The binder covers a stretch of β-strands and adjoining loops on an ATP-binding protein from Leptospira, a surface where aliphatic and aromatic side chains lie among charged ones. The target sequence may represent just one domain of the protein.

Target: MRDSDESMLVKHHGGSYVMFLPTDLTSIKELRSALRNSLTENRFSAKDISQIELAADEALTNSISANVKVSSDETIICRWLIRDHKFTLWIMDYGSGLKTEKLEAMPADTKPSNLKDYISYIQKHQEKKCEILPCRGSQIPHRNIGKGLQIIQSLMDSFRIMYHCGEGKISTNPDAKNIKGSIIELGFDASKHPA

The binder is a nanobody of 118 residues, numbered sequentially along the chain rather than by an antibody scheme.

Starting design: EVQLVESGGGLVQAGGSLRLSCAASGSTGSSLLVRWYRQAPGKQRELVASIFINGRTKYVDSVKGRFTISRDNAENTLYLQMNSLKPEDTAVYYCWDFRDGEGFLFYWGQGTQVTVSS

Modelled complex:
């Protein structure tokens, strides 16, 4: 039995997109497909699209995990904007908030030369944690939770975590009062990545 | 700038009904997702009901079958019909509105008190 928790894409003119995603691992494939279609329409290279997809996969996995940790069933809200070969993605969750001070810098002399090497490096150096995450009403183990933000930081040109709070306020302070969740912002400027 | 104003709260006996309204003023763009939240004294604010731009709705289990969320897009007004009220429904009720436009645009109302006496 499929419930009423389905993703929904709202496409706006001008390269603006909003997607509502249930707290469910199937949402990762749905976001990835929507991103690929929109980036392809806007002439991003296959290499750039793959990097964006990987970073978005990881960002959304962290948002799903954050909701699960506080037992939130609230819809995750994604927005992205494509203009002039610049991509920006925001993912809003309802977890307890993510803290960036726990991120470790990538060692300088291990910088990978291609995407496959990058993925291998990150997977080797992530803490191997197993969390039970929902997938179409069932629960399955998912690994690599805990260091996914380093993947985003390594693949994107910009990365920021903001917090949405009571009274409609958005803060960059992880210790702000009344945090209701995080907004992950990531950016990629294709002009900075010549072939 | 969007401003949200809730109304329709008050005191009601258990088993009674109330209809909350949330009116948006100064609005730009379309409302994509609208929600009612509630916060009882000493407790965290919790999601009660959602309605998406396509008309799909979601409810927390404790209110399913008793509460109905709806909206009138022509009047920029959101409603929460609350039937078969229980003392556990006593809270400040807030509307929340996520709109299209530049940036990540969401707004909170100021809240309306609902008190259900036994």
């Amino acid at each position: 039995m499929r419930d009423s928790d389905e993703s929904m894409l709202v496409k706006h003119h001008g390269g603006s997109y909003v997607m509502f995603l249930p707290t469910d691992l199937t949402s990762i494939k749905e976001l990835r497909s929507a991103l690929r279609n929109s980036l392809t329409e806007n002439r991003f290279s296959a290499k750039d699209i793959s990097q964006i997809e990987l970073a978005a996969d990881e960002a959304l996995t962290n948002s799903i995990s954050a909701n699960v940790k506080v037992s939130s069933d609230e819809t995750i809200i994604c927005r992205w904007l494509i203009r002039d070969h610049k991509f920006t993605l925001w993912i809003m969750d309802y977890g307890s908030g993510l803290k960036t001070e726990k991120l470790e810098a990538m060692p300088a002399d291990t910088k990978p030369s291609n995407l496959k090497d990058y993925i291998s490096y990150i997977q080797k150096h992530q803490e191997k944690k197993c969390e039970i995450l929902p997938c179409r009403g069932s629960q399955i183990p998912h690994r690599n939770i805990g260091k996914g933000l380093q993947i985003i930081q390594s693949l994107m040109d910009s990365f920021r975590i903001m917090y949405h709070c009571g009274e409609g306020k958005i803060s960059t302070n992880p210790d702000a009062k009344n945090i209701k969740g995080s907004i992950i912002e990531l950016g990629f400027d294709a002009s900075k990545h010549p072939a | 700038e969007v401003q949200l104003v809730e109304s329709g709260g008050g005191l009601v006996q258990a088993g009674g009904s109330l209809r909350l309204s949330c009116a948006a003023s100064g609005s730009t763009g379309s409302s994509l997702l609208v929600r009612w939240y509630r916060q009882a004294p000493g407790k965290q604010r919790e999601l009660v009901a959602s309605i998406f731009i396509n008309g799909r709705t979601k409810y927390v289990d404790s209110v399913k079958g008793r509460f109905t969320i709806s909206r009138d897009n022509a009047e920029n007004t959101l409603y929460l019909q609350m039937n078969s009220l229980k003392p556990e429904d006593t809270a400040v009720y807030y509307c929340w509105d996520f709109r299209d436009g530049e940036g990540f645009l969401f707004y909170w109302g100021q809240g309306t008190q609902v008190t259900v006496s036994s």

All structures here are computed, and each change in binding is a model's judgment of the interface, not a measurement. Mutations are always in the nanobody, and each mutant is made from, and compared with, the best design so far.

F104→L, in CDR3, ranks better. The phenylalanine lies against target I77, R79, W90, M92 and I183, and leucine keeps the last three of these. Binder D100 also gains a salt bridge to target R79, although a few packing contacts disappear elsewhere. The smaller side chain may satisfy the hydrophobic patch while leaving the arginine freer to pair. Leucine is carried forward.

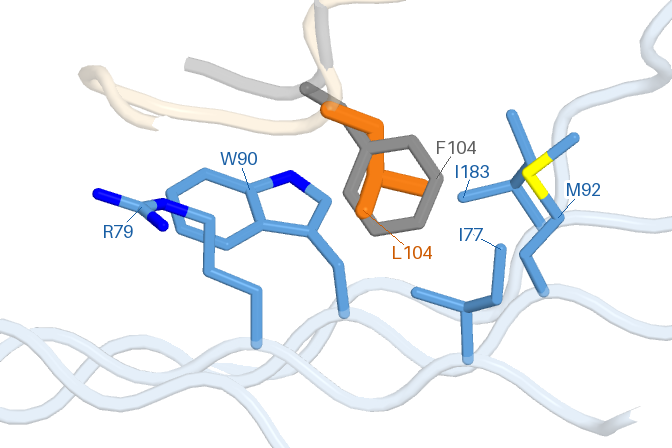
F104→L beside target I77, R79, W90, M92 and I183, with the old side chain gray, the new one orange and target residues blue. Each close-up shows one of several predicted models, with close polar atoms joined by dashes; some don't hold up in repeat predictions, and the text doesn't count them.

With K58→T/L104→F, computed binding goes down. In CDR2, threonine removes a positive charge from near target R2 and hydrogen-bonds to target D3, while the restored phenylalanine regains target I77 and R79. These apparent gains do not explain the decline. Undoing the helpful leucine is a plausible cause, but the threonine's effect cannot be separated from it.

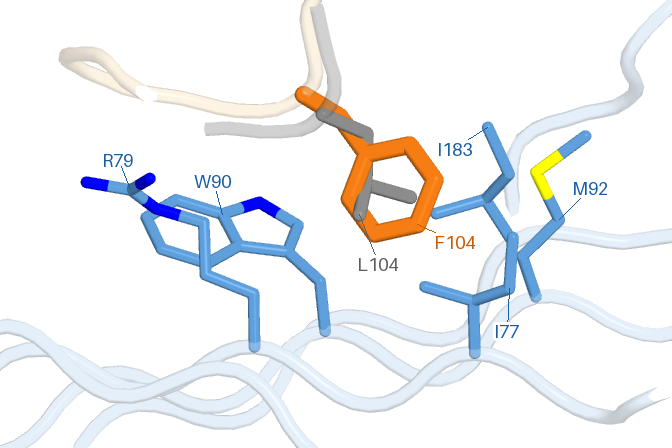
L104→F with target I77, R79, W90, M92 and I183.

G103→V is a far poorer predicted binder. This CDR3 glycine hydrogen-bonds through its backbone to target R79, and the mutant cannot be placed on the target with confidence. A β-branched side chain probably crowds the contact or disfavors a backbone shape that glycine adopts easily.

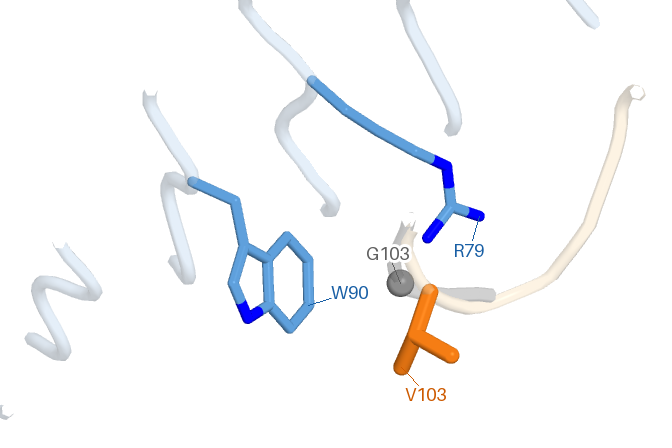
G103→V near target R79 and W90.

R35→W/F106→Y comes out far behind in the prediction, with no reliable pose. In CDR1, R35 forms a salt bridge with target E74 and a hydrogen bond with target Y94; in CDR3, F106 rests on target M92, H164, G168 and I170. Tryptophan removes the charge and tyrosine adds a hydroxyl to a largely nonpolar contact, so either could be responsible.

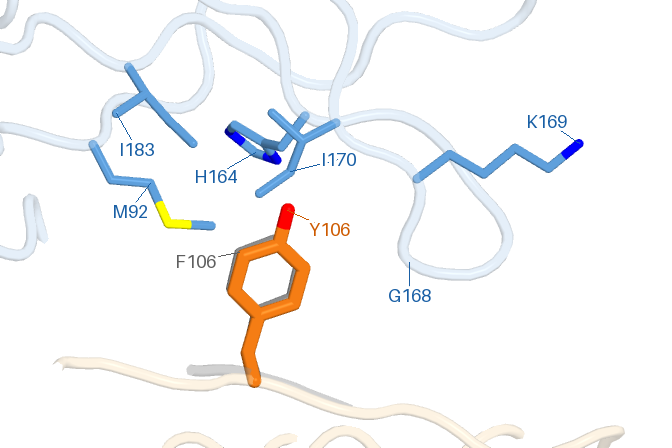
F106→Y, laid onto the earlier design's pose, with target M92, H164, G168 and I170.

Predicted binding is much weaker for N54→L. The CDR2 asparagine lies against target M8. Leucine might seem a natural partner for methionine, yet it makes no consistent contact with the target. Asparagine may support the loop's turn, though the contacts alone do not account for so large a loss.

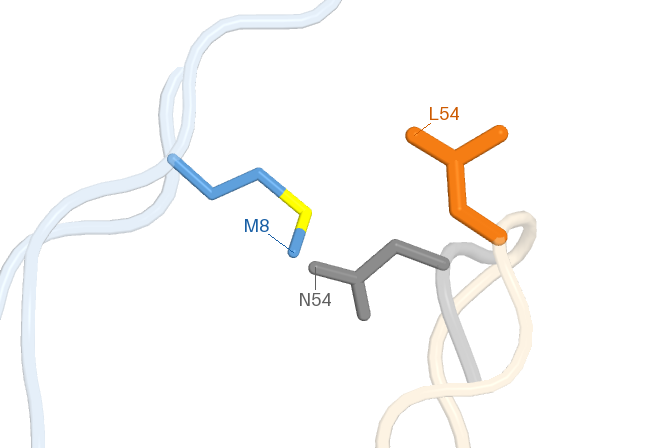
N54→L next to target M8.

L32→W/R35→K, both in CDR1, is a better predicted binder. Tryptophan retains the leucine's contacts with target V18 and F20 and extends to target R79, whose guanidinium group suits an aromatic neighbor. Lysine preserves the salt bridge to target E74 and the hydrogen bond to target Y94, while binder D100 loses its bridge to target R79. The broader ring is an attractive explanation, but neither mutation is tested alone. Both are kept.

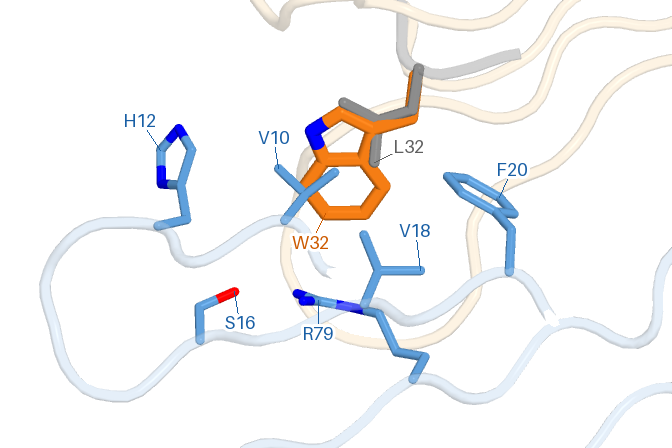
L32→W among target V10, H12, V18, F20 and R79.

F52→Y/W96→D ranks far worse, and no trustworthy complex emerges. F52 in CDR2 sits against target M8, F20 and T75, and W96 in CDR3 covers target I77. Replacing a large ring with a carboxylate beside isoleucine is likely to be costly, although the added hydroxyl at 52 may contribute too.

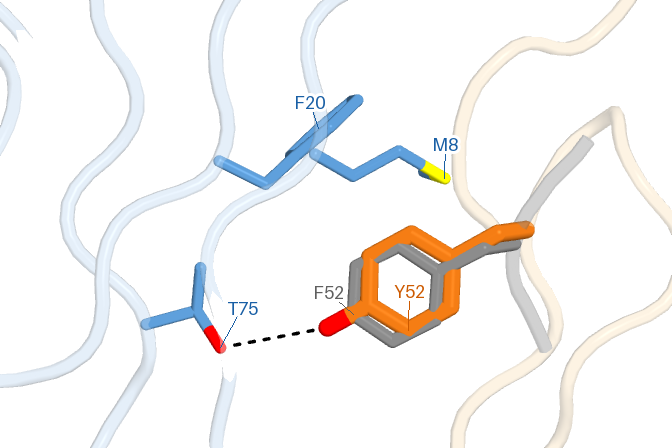
F52→Y with target M8, F20 and T75.

Computed binding goes up with I53→V/F98→L. In CDR2, valine settles against target V10, which isoleucine only grazes. In CDR3, leucine keeps target F20 and I77 but gives up V18 and R79. Binder D100 now recovers its salt bridge to target R79 and adds a hydrogen bond to target S16. Trimming bulk may let these polar groups meet, though the gain belongs to the pair, which joins the best design so far.

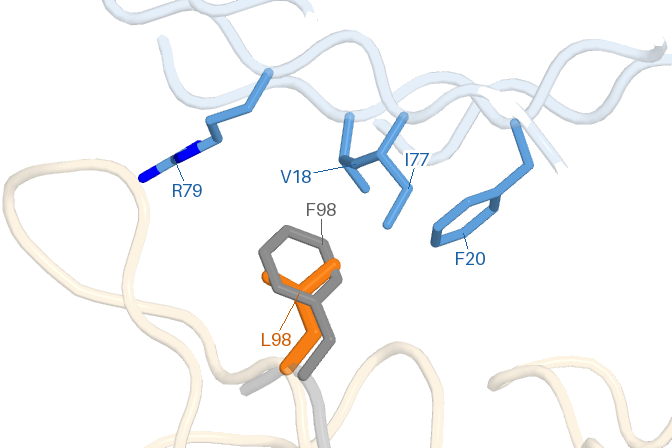
F98→L with target V18, F20, I77 and R79.

For D100→F/L104→V, predicted binding is much weaker. Phenylalanine touches target V18 and R79 but cannot replace the aspartate's hydrogen bonds to target H12 and S16 or its salt bridge. Valine reaches only target W90, where leucine also reaches R79, M92 and I183. Binder E102 loses its salt bridge to target R83 as well, so CDR3 gives up both polar and hydrophobic contacts.

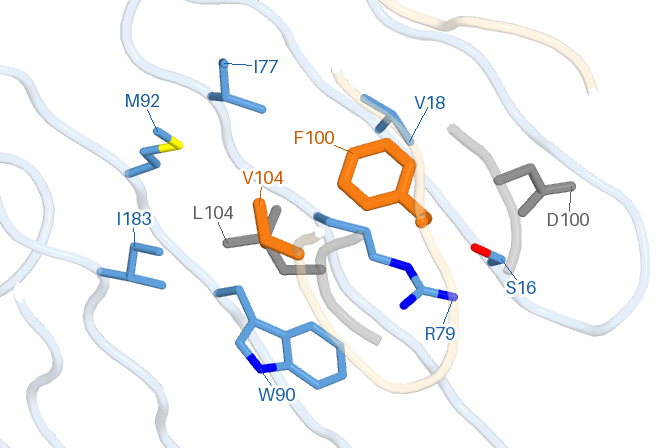
D100→F/L104→V with target S16, V18, R79, W90, M92 and I183.

L104→V/F106→Y ranks far worse and yields no dependable pose. The two original side chains share target M92 and I183. Shortening one and making the other more polar may undermine their common hydrophobic patch, but their separate costs are unresolved.

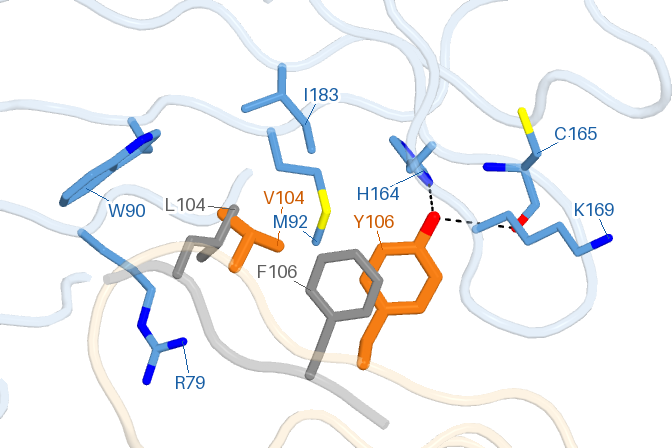
L104→V/F106→Y near target R79, W90, M92, H164 and I183.

With K35→D, computed binding falls steeply and the binder's placement becomes uncertain. Lysine pairs with target E74 and hydrogen-bonds to target Y94, whereas aspartate is shorter and would face the glutamate with a like charge. Since arginine and lysine both make these contacts, the site appears to call for a long, positive side chain.

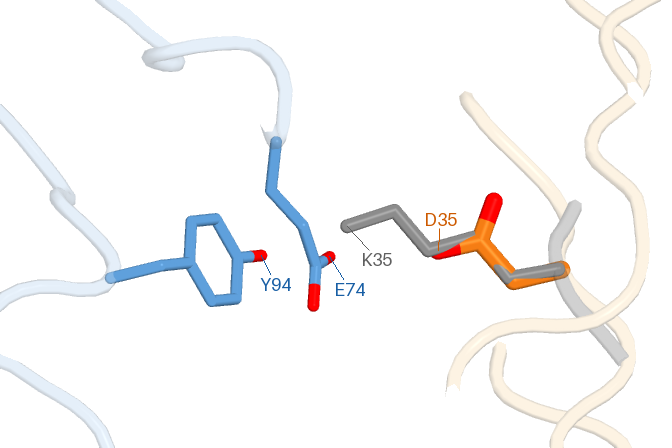
K35→D, laid onto the earlier design's pose, with target E74 and Y94.

F52→Y/E102→V is a much poorer predicted binder. Tyrosine keeps target M8 and F20 and even hydrogen-bonds to target T75. Valine, in CDR3, forfeits the salt bridge to target R83 and merely brushes target R79. The lost ion pair is a likely cause, but tyrosine at 52 has now appeared in two mutants that rank far worse and cannot be cleared.

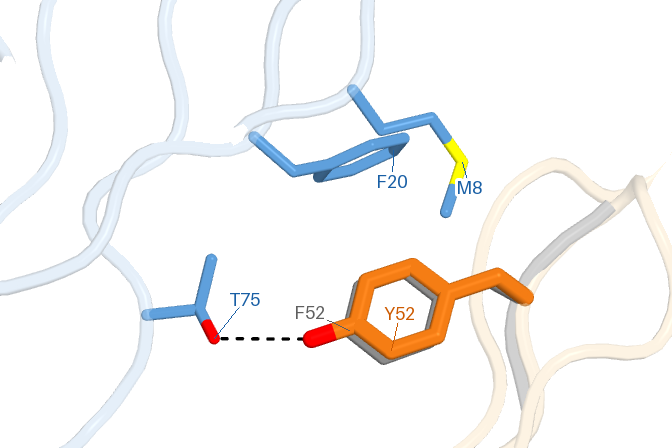
F52→Y beside target M8, F20 and T75.

D100→P/L104→P comes out far behind in the prediction. Proline at 100 still touches target H12 but makes none of the aspartate's polar bonds, and proline at 104 loses target W90, M92 and I183. Two prolines may also force CDR3 into a less suitable shape.

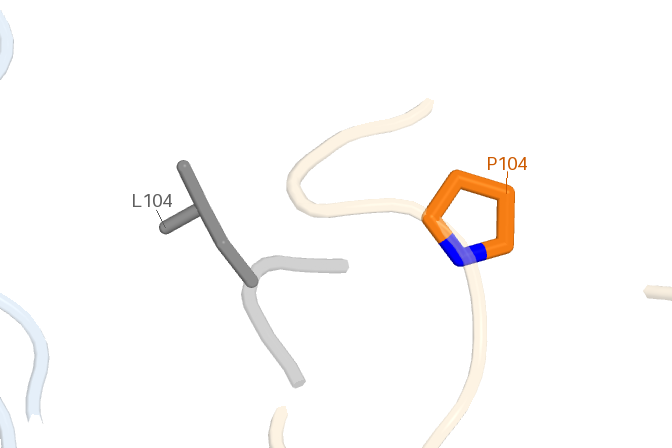
L104→P, with the old binder laid onto the new pose and no target residue close enough to be drawn.

D100→A, on its own, ranks far worse. Alanine has only glancing contact with target H12 and R79, losing the salt bridge and both hydrogen bonds, and binder L104 slips from target R79 and M92. This single change supports the inference that the carboxylate anchors the loop, in keeping with the phenylalanine and proline mutants.

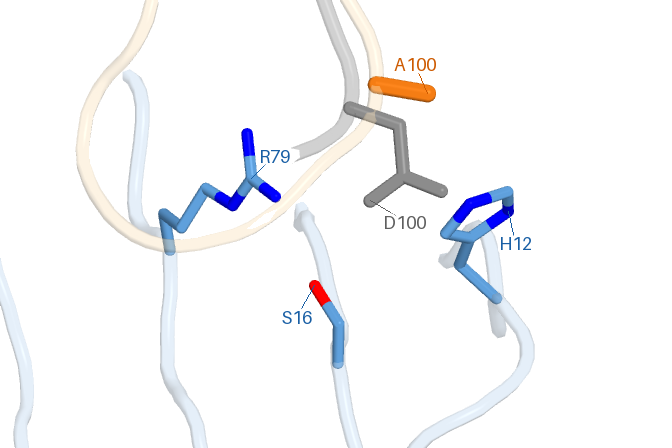
D100→A with target H12, S16 and R79.

F106→V lowers computed binding sharply. Phenylalanine spans target M92, I170 and I183, but valine reaches only M92. Hydrophobic character alone seems insufficient without the size to cover the patch.

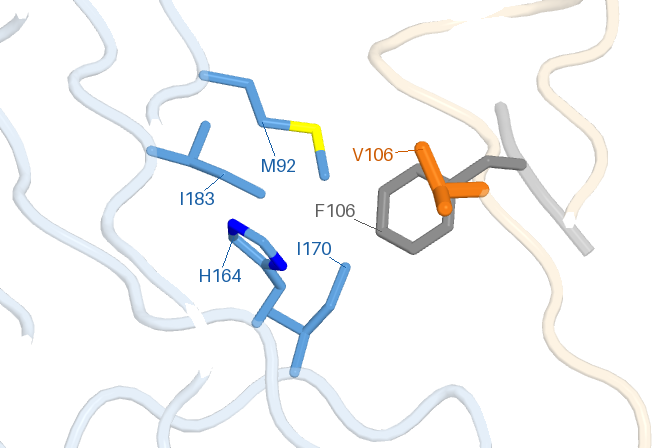
F106→V with target M92, H164, I170 and I183.

F106→Y is also a far poorer predicted binder. The ring keeps target M92 and I170 but loses I183, and binder V53, R56 and L104 each shed a contact. The hydroxyl gains no hydrogen bond to the target and may displace the ring. This mutation could therefore account for the two earlier double mutants containing it, leaving the effects of their partner mutations open.

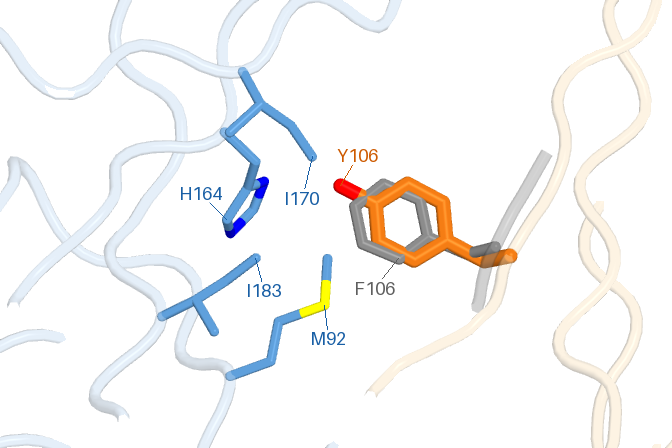
F106→Y with target M92, H164, I170 and I183.

The best design overall carries L32→W/R35→K/I53→V/F98→L/F104→L. It ranks far better than the start, and its interface is predicted with confidence.

Final design: EVQLVESGGGLVQAGGSLRLSCAASGSTGSSWLVKWYRQAPGKQRELVASIFVNGRTKYVDSVKGRFTISRDNAENTLYLQMNSLKPEDTAVYYCWDLRDGEGLLFYWGQGTQVTVSS

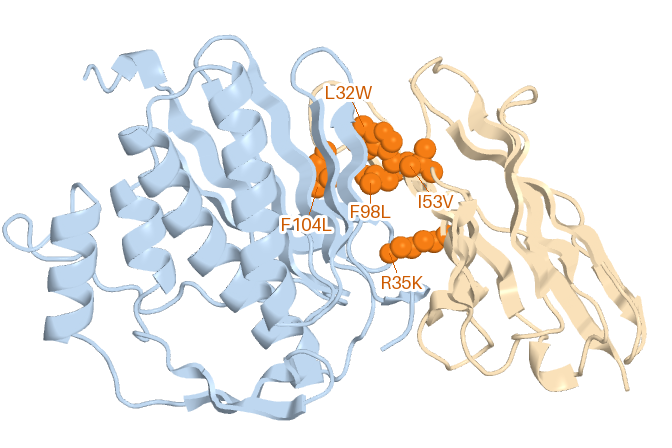
The final complex, with the target pale blue, the binder pale orange and the side chains that differ from the start as orange spheres.

The predictions favor a binder that fits this target's hydrophobic patches closely and answers the charges around them. Against target W90, M92, I170 and I183, they favor leucine at binder 104 and phenylalanine at 106. Over the strands bearing target V10, V18, F20 and I77, they favor W32, V53 and L98, each supported only as part of a pair, alongside the retained F52 and W96. The polar anchors are a long, positive side chain at 35 for target E74 and Y94, aspartate at 100 for target H12, S16 and R79, and, less certainly, glutamate at 102 for target R83. Glycine at 103 and asparagine at 54 are best left in place. The changes to avoid are reversing the charge at 35, removing it at 100, shrinking or hydroxylating the ring at 106, and assuming that a larger or more hydrophobic side chain will fit better.